Scientist: The target is the 30S ribosomal protein S19e from Archaea.

Target sequence: MHNWSKYNDGEFMKKSKTIIKAELLKKLRRRGNWGNSHTAFDDLPRGFPKDLRGSVKEIADELAKEGLLLDKPTGYGRHVSLNPQRKAEIDRIIEEALD

Starting nanobody: QVQLVESGGGLVQAGGSLRLSCTASGYLSRFRVLAWYRQAPGKERELVAAIFARRDTAYADSVKGRFTISRDNTKNTVSLQMDSLKPEDTAVYYCNAIRLGGVGPSSGGFWGQGTQVTVSS

The predicted pose of the binder on its target:
């Protein structure tokens, strides 16, 4: 079943990315993944529909480049966490998209 | 397991209107994206309209101004009002609901079985 990643609708993709971004940040916040409490990058798509998992990873990369996620390379893979210095912005992103 | 049931399809003359409804067995407020897709014979399934958690909408260019998606969390439905129908709108229409950030085995996307819309000249 192919839905989101197969359809290149600019408006749909922009709004979908906004929702995915906020849900990813909310998932990490709920789990307490701040600063040194990191989690595996490859596990980030868990809990998202199969068709969206590539988008979750792409968005996570964008968030790391923006400094909202901290990158933690490890001997057994890439890990990430929420940047505690950006908590107010992370909270705002979640609230504006989901609340 | 969430079930989606579409209704409202049928045969209509060009220029006419139809209203599709999709009812979920669970709370629609848990779904971040609700959408209608369609698939004509020999063609790939395409997005028609979507409604997001904050009521933002998105439409395929081919249906803008003619179709309106809406949701009613009280009645647990998502609807597609289709006006000024054209023969090119003939397709099986599918309801799609996506729950993001959920827990347990029912997290993810769900599809209805589809409803036929046929627009005659």
């Amino acid at each position: 079943m192919h839905n989101w990643s197969k359809y290149n609708d600019g408006e749909f993709m922009k709004k979908s990315k906004t929702i995915i971004k906020a849900e990813l940040l909310k998932k990490l916040r709920r789990r307490g993944n701040w600063g040194n409490s990191h989690t595996a990058f490859d596990d980030l798509p868990r809990g998202f529909p199969k068709d969206l998992r590539g988008s979750v990873k792409e968005i996570a990369d964008e968030l790391a480049k923006e400094g909202l996620l901290l990158d933690k390379p490890t001997g057994y893979g890439r890990h990430v966490s929420l940047n505690p210095q950006r908590k107010a912005e992370i909270d705002r992103i979640i609230e504006e998209a989901l609340d | 397991q969430v079930q989606l049931v579409e209704s409202g399809g049928g045969l209509v003359q060009a220029g006419g209107s139809l209203r599709l409804s999709c009812t979920a067995s669970g709370y629609l407020s848990r779904f971040r994206v609700l959408a209608w897709y369609r698939q004509a014979p020999g063609k790939e399934r395409e997005l028609v309209a979507a409604i997001f958690a904050r009521r933002d909408t998105a439409y395929a260019d081919s249906v803008k101004g003619r179709f309106t998606i809406s949701r009613d969390n009280t009645k647990n439905t998502v609807s597609l009002q289709m006006d000024s129908l054209k023969p090119e709108d003939t397709a099986v229409y599918y309801c799609n609901a996506i729950r993001l950030g959920g827990v347990g085995p029912s997290s993810g996307g769900f599809w209805g079985q589809g409803t036929q819309v046929t627009v005659s000249s």

Every structure and every binding outcome discussed here is inferred by computation; none was measured.

The first variant has a single edit in CDR1, arginine 32 to asparagine. What does it do?

Colleague: It is predicted to bind about as well as the start, which remains the running best. Arg32 of the binder lies against the target's Ile19, Glu23 and Leu98 and forms a salt bridge with Glu23, but it also sits near Lys26, another positive charge. Asn32 keeps a hydrogen bond to Glu23. Losing the salt bridge may be offset by no longer crowding Lys26 with like charge.

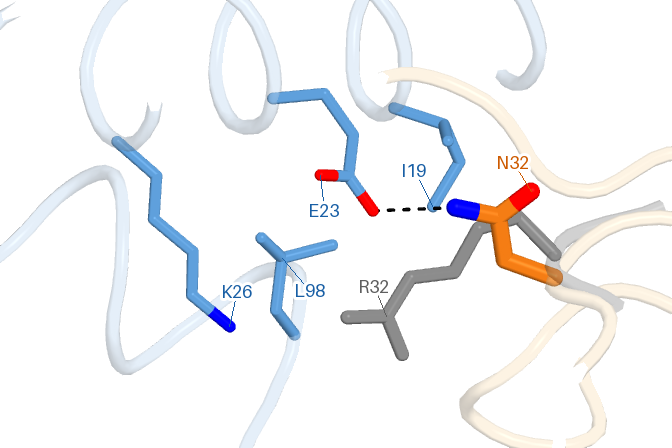
Close-up of arginine 32 to asparagine, with the old side chain gray, the new one orange and target residues Ile19, Glu23, Lys26 and Leu98 blue. In every panel, a dashed line is a polar contact in that particular model; a bond that most other predictions lack is treated as absent in the text.

Scientist: The next variant combines phenylalanine 52 to tyrosine and tyrosine 59 to histidine, both in CDR2, with arginine 99 to glycine in CDR3. How does it compare?

Colleague: It is a poorer predicted binder, so the start stays the running best. Phe52 rests on Phe12, Lys15 and Ser16 of a target helix, while Tyr59 only grazes Glu11 and Arg99 only brushes Gly47 and Pro49. The variant's modelled pose is too uncertain to show new contacts. Tyrosine's added hydroxyl may suit the spot beside Phe12 less well, but the three edits can't be separated.

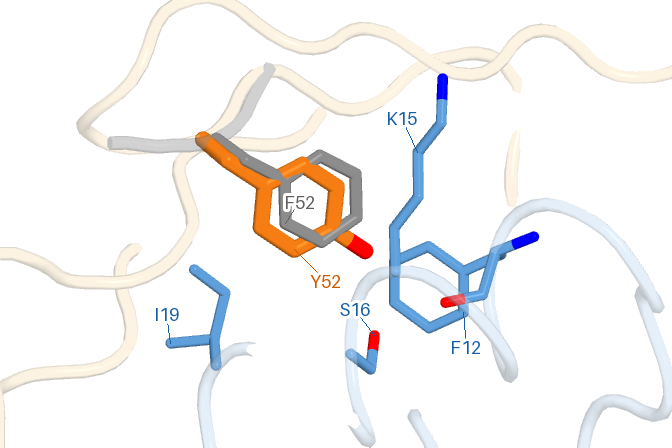
Close-up of phenylalanine 52 to tyrosine, the variant laid onto the earlier design's pose, with target residues Phe12, Lys15, Ser16 and Ile19.

Scientist: What about phenylalanine 52 to tryptophan, alongside arginine 99 to leucine and glycine 102 to aspartate in CDR3?

Colleague: This variant is also expected to reduce affinity, and nothing is carried forward. Tryptophan keeps an aromatic ring facing Phe12, Lys15 and Ser16, but it is bulkier than phenylalanine, which may be a problem in that space. Arg99 and Gly102 have only slight contact with the target's loop around Gly47. With no reliable pose for the variant, the blame can't be assigned to one edit.

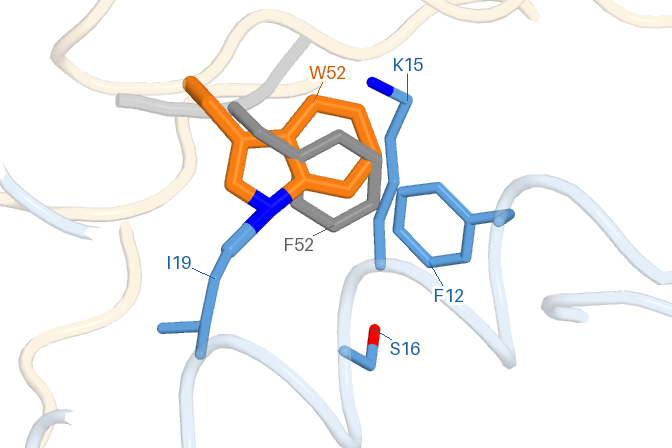
Close-up of phenylalanine 52 to tryptophan, with target residues Phe12, Lys15, Ser16 and Ile19.

Scientist: Now three edits together: arginine 32 to methionine and valine 33 to tryptophan in CDR1, and phenylalanine 52 to aspartate in CDR2.

Colleague: The prediction is again a poorer binder than the start. Methionine has no charge to pair with Glu23, so the salt bridge made by Arg32 can't form. Val33 touches the target's Trp4, and Phe52 covers Phe12, Lys15 and Ser16. Putting a charged aspartate where a greasy ring meets Phe12 is a plausible cost, though the new contacts are unresolved and the edits came as a set.

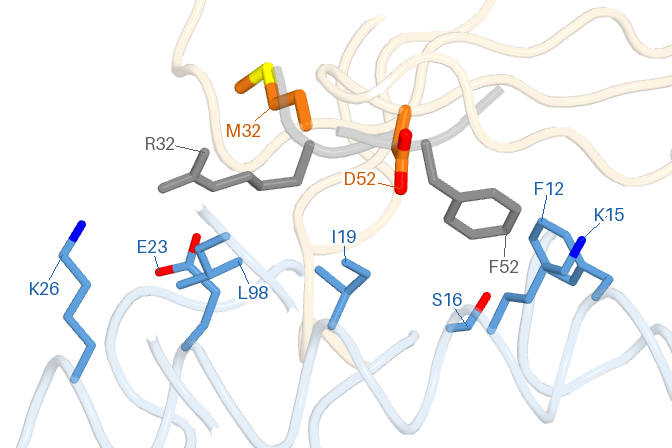
Close-up of arginine 32 to methionine and phenylalanine 52 to aspartate, the variant laid onto the earlier design's pose, with target residues Phe12, Lys15, Ser16, Ile19, Glu23, Lys26 and Leu98.

Scientist: Phenylalanine 52 to aspartate appears again, this time with threonine 57 to proline in CDR2 and leucine 100 to lysine in CDR3. Does the new company change the result?

Colleague: No, affinity is expected to fall, and the running best is unchanged. Besides the loss of the ring at 52, two other contacts are at stake. The backbone of Thr57 hydrogen-bonds to Lys15, and Leu100 lies against Glu23, Phe48 and Pro49. A charged lysine may be less at home beside Phe48 and Pro49 than leucine is. The variant's own contacts can't be read with confidence, so each edit's share is unknown.

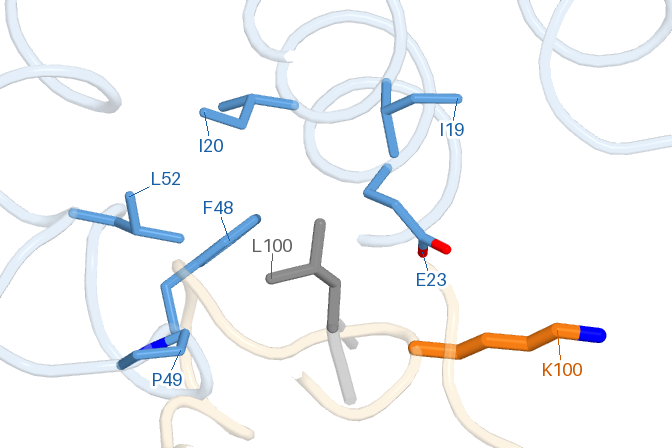
Close-up of leucine 100 to lysine, the variant laid onto the earlier design's pose, with target residues Ile19, Ile20, Glu23, Phe48, Pro49 and Leu52.

Scientist: The following variant leaves those positions alone. It has tyrosine 59 to tryptophan in CDR2, with asparagine 96 to leucine and glycine 108 to isoleucine in CDR3.

Colleague: It is a poorer predicted binder all the same. In the running best, these residues sit at the margins: Tyr59 near Glu11, Asn96 near Trp4 and Gly108 near Pro49, each with minimal contact. All three edits add bulk or greasiness, and perhaps there is little room for it. The contacts alone don't explain the drop, because the variant's pose is unclear.

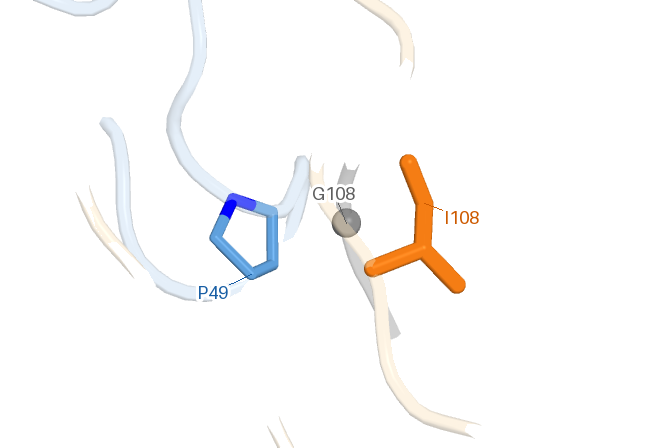
Close-up of glycine 108 to isoleucine, with target residue Pro49.

Scientist: Next come alanine 50 to serine and aspartate 56 to tyrosine in CDR2, plus glycine 101 to methionine in CDR3.

Colleague: Together they are expected to reduce affinity, so the start is still the running best. Ala50 nestles against Phe12, and Asp56 lies along Lys15, whose charge is opposite to its own. Tyrosine gives up that charge match, and serine brings polarity to a greasy contact; either could contribute. Gly101 only skims Glu23, Arg30 and Gly47. No dependable new contacts are available to decide among the three.

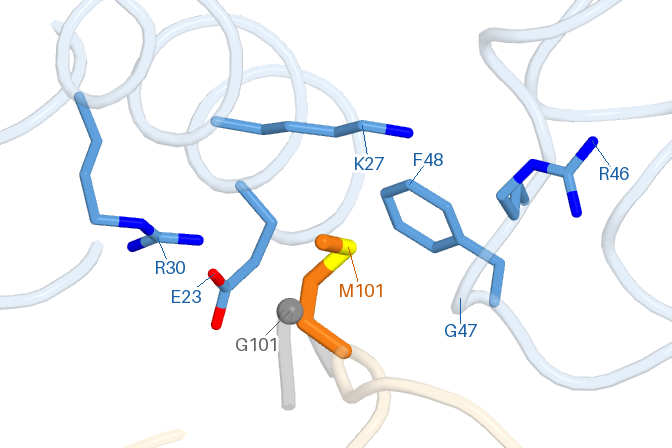
Close-up of glycine 101 to methionine, with target residues Glu23, Lys27, Arg30, Arg46, Gly47 and Phe48.

Scientist: Another mixed variant: arginine 32 to histidine, phenylalanine 52 to methionine, and glycine 109 to serine in CDR3.

Colleague: The computed ranking makes it a poorer binder than the start. Methionine is greasy like phenylalanine but has no aromatic ring to set against Phe12, which may matter. Histidine is also a less certain partner for Glu23 than arginine, since it is often uncharged. Gly109 has only a glancing contact with Pro49. The predicted complex is too loosely defined to isolate a cause.

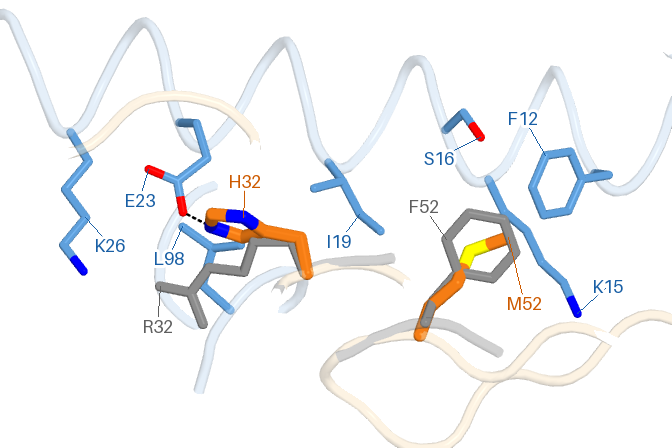
Close-up of arginine 32 to histidine and phenylalanine 52 to methionine, with target residues Phe12, Lys15, Ser16, Ile19, Glu23, Lys26 and Leu98.

Scientist: Here are just two edits: alanine 50 to threonine in CDR2 and glycine 102 to alanine in CDR3.

Colleague: This pair is a poorer predicted binder, and neither edit is kept. Ala50 is a small side chain against Phe12; threonine is larger and carries a hydroxyl, so it may fit less comfortably there. Gly102 hardly meets Gly47, and alanine adds only a methyl group. Suspicion leans toward position 50, but the pair was never split and the new pose is not trustworthy.

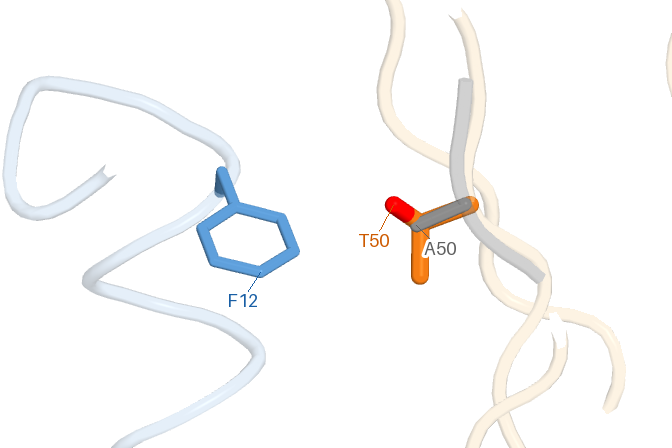
Close-up of alanine 50 to threonine, with target residue Phe12.

Scientist: Take a single edit in CDR1, valine 33 to isoleucine. Does one extra carbon matter?

Colleague: It does in the prediction: this is a better predicted binder, and it becomes the running best with Ile33 carried forward. Val33 touches Trp4, whereas Ile33 lies against Ser16 on the target helix. The slightly longer greasy side chain may fill that space better. Elsewhere, the binder's Asp61 now comes near the target's Asp9, a like-charge approach that evidently doesn't cancel the predicted gain.

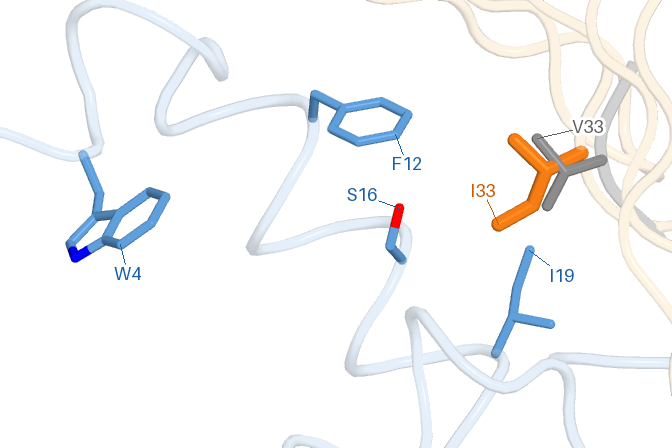
Close-up of valine 33 to isoleucine, with target residues Trp4, Phe12, Ser16 and Ile19.

Scientist: With Ile33 in place, alanine 50 to asparagine is tried alone.

Colleague: That single edit is expected to reduce affinity sharply, and the running best keeps Ala50. The alanine sits against Phe12. Asparagine is both larger and more polar, a likely mismatch with a greasy aromatic neighbor. The variant's interface isn't modelled confidently enough to show where Asn50 goes, but here the large predicted loss belongs to this edit alone.

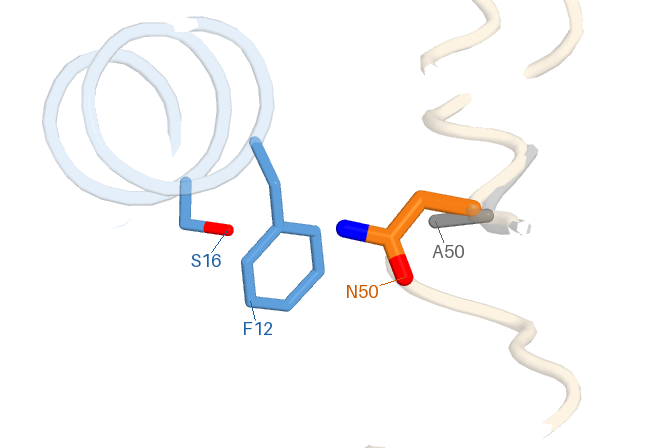
Close-up of alanine 50 to asparagine, the variant laid onto the earlier design's pose, with target residues Phe12 and Ser16.

Scientist: Serine 107 to alanine, in CDR3, is also a lone edit. What happens when the hydroxyl goes?

Colleague: Very little: predicted binding is essentially level, and Ser107 stays in the running best. The serine side chain hydrogen-bonds to the backbone of Gly47 and rests against that residue. Ala107 loses the hydrogen bond but keeps the touch, while Ile33 gains contact with Phe12. That hydrogen bond may simply contribute little.

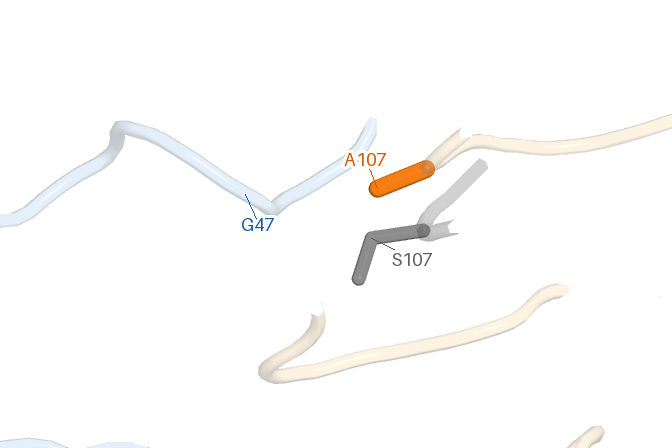
Close-up of serine 107 to alanine, with target residue Gly47.

Scientist: Then a trio: arginine 32 to glycine in CDR1, tyrosine 59 to aspartate in CDR2, and valine 103 to proline in CDR3.

Colleague: It is a poorer predicted binder than the running best. This time the new contacts can be read. Gly32 has no side chain to pair with Glu23 and is left with a faint contact to Ile19. Asp59 comes close to Asp9, another acid, and Pro103 stays as marginal near Arg30 as Val103 was. Losing the Glu23 salt bridge is the clearest change, though the edits remain entangled.

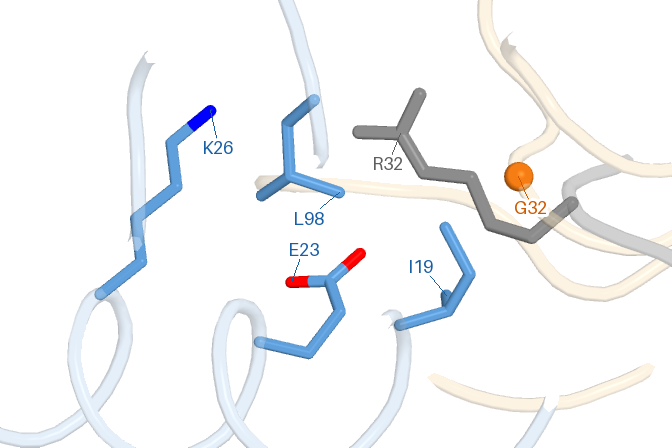
Close-up of arginine 32 to glycine, with target residues Ile19, Glu23, Lys26 and Leu98.

Scientist: What if phenylalanine 52 becomes histidine, together with arginine 99 to phenylalanine and glycine 108 to alanine in CDR3?

Colleague: Affinity is expected to drop by a large margin, so none of these edits is retained. In the running best, Phe52 reaches Phe12, Lys15, Ser16 and Ile19. Histidine is a smaller, more polar ring, which may suit that greasy patch poorly. Arg99 has no lasting contact with the target and Gly108 has only a slight one with Pro49. The variant's pose is unreliable, so histidine's part in the loss is a guess.

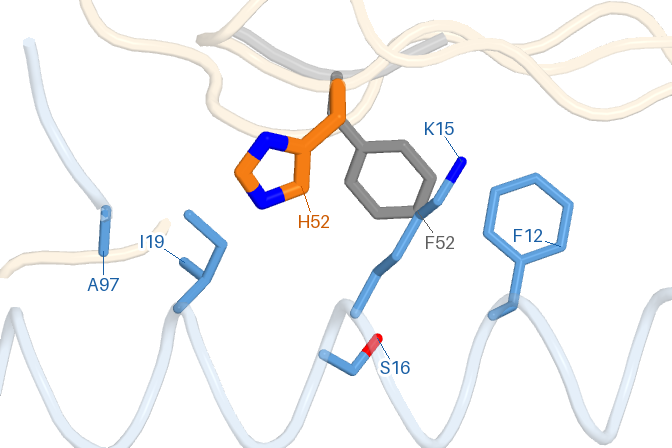
Close-up of phenylalanine 52 to histidine, with target residues Phe12, Lys15, Ser16, Ile19 and Ala97.

Scientist: And glycine 104 to aspartate in CDR3, on its own?

Colleague: The prediction shows no real difference, and Gly104 stays. That glycine makes no steady contact with the target, and Asp104 achieves only a faint one with Gly47. An added charge that finds no firm partner might well leave binding where it was.

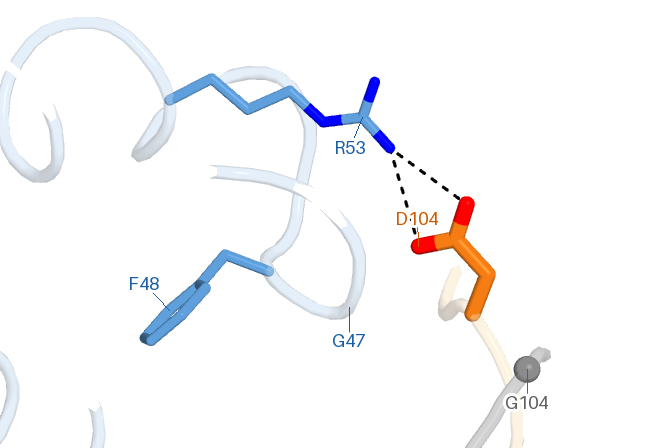
Close-up of glycine 104 to aspartate, with target residues Gly47, Phe48 and Arg53.

Scientist: The next variant joins alanine 53 to isoleucine and arginine 55 to glycine in CDR2 with glycine 109 to arginine in CDR3.

Colleague: It is a better predicted binder, and all three edits join Ile33 in the running best. Arg109 forms a salt bridge with Asp51, where Gly109 only grazed Pro49. Ile53 comes lightly near Ile19, Ala97 and Leu98, and neighboring Arg54 now also lies against Asp99. Position 55 has no steady target contact before or after. The new charge pair is an attractive explanation, but the edits aren't tested separately.

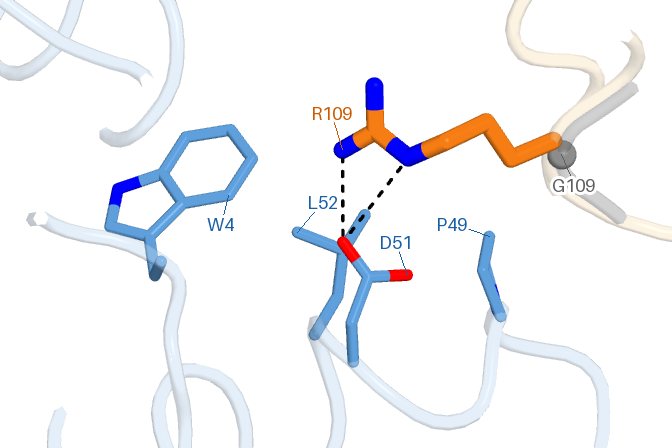
Close-up of glycine 109 to arginine, with target residues Trp4, Pro49, Asp51 and Leu52.

Scientist: On that background, arginine 32 to asparagine returns, paired with leucine 34 to valine, also in CDR1.

Colleague: The pair is expected to enhance affinity, and both edits are carried forward. Asn32 hydrogen-bonds to Glu23 and touches Ile19, replacing a salt bridge that came with like charge near Lys26. Val34, like Leu34, has no steady contact with the target. Arg54 gains contact with Leu98 but loses its hydrogen bond to the backbone of Asp99, and Leu100 now reaches Ile20. Relief from the Lys26 repulsion may help, yet asparagine alone made no difference on the start, so the gain can't be credited to either edit.

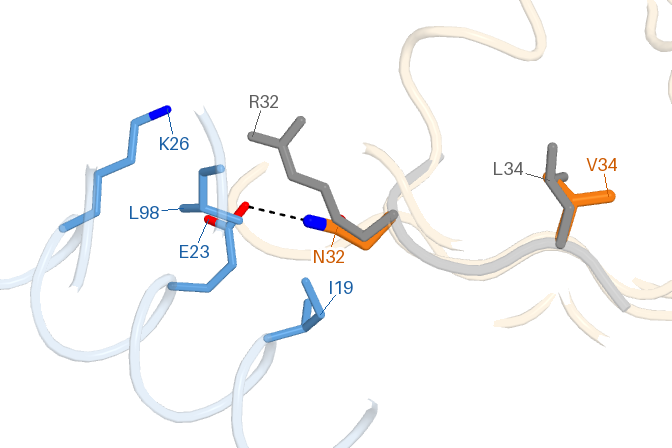
Close-up of arginine 32 to asparagine and leucine 34 to valine, with target residues Ile19, Glu23, Lys26 and Leu98.

Scientist: Which design is the overall best, then?

Colleague: This last one. It carries Asn32, Ile33, Val34, Ile53, Gly55 and Arg109, and it is predicted to bind far better than the start, with moderate confidence in its modelled interface.

Final nanobody: QVQLVESGGGLVQAGGSLRLSCTASGYLSRFNIVAWYRQAPGKERELVAAIFIRGDTAYADSVKGRFTISRDNTKNTVSLQMDSLKPEDTAVYYCNAIRLGGVGPSSGRFWGQGTQVTVSS

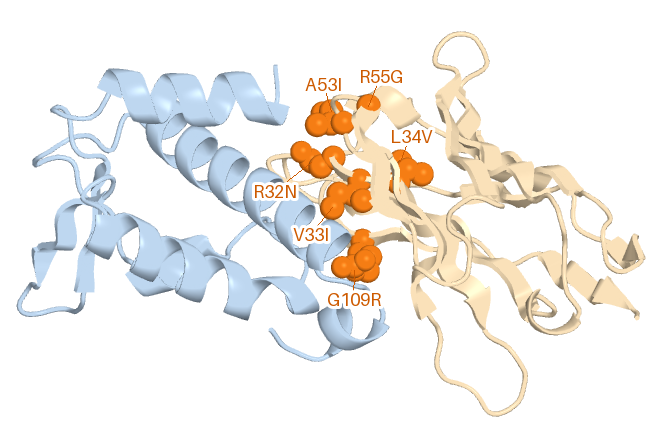
The whole final complex, with the target pale blue, the binder pale orange and the side chains that differ from the start shown as orange spheres.

Scientist: What does this target seem to want from a binder?

Colleague: The predictions favor a greasy center with charged or polar contacts around it. At the center is the target's Phe12, on a helix with Lys15 and Ser16. Position 50 favors a small, nonpolar alanine: asparagine alone is predicted to be very costly, and serine and threonine appear only in poorer combinations. Position 52 favors phenylalanine. Tyrosine, tryptophan, aspartate, methionine and histidine all occur in poorer variants, though never alone. Position 33 favors isoleucine over valine, on the evidence of a single edit.

Scientist: And around that center?

Colleague: Position 32 favors a side chain that can bond to Glu23. Asparagine does this without adding positive charge near Lys26, while methionine, histidine and glycine appear only in losing mixtures. Leucine at 100 suits Phe48 and Pro49, and lysine there is a doubtful choice. Arginine at 109 can pair with Asp51, and isoleucine at 53 can meet Leu98; both arrived in the same improved variant, so their separate value is open. Arg54, never edited, holds the end of the chain around Glu96 to Asp99, and keeping it looks prudent.

Scientist: What should a designer avoid?

Colleague: The predictions warn most clearly against polar bulk at position 50, and more tentatively against replacing Phe52. Extra bulk at 59, 101 or 108 has shown no benefit, though only in mixed variants. Positions 104 and 107 look tolerant of the single edits tried, so they offer freedom rather than an obvious route to tighter predicted binding.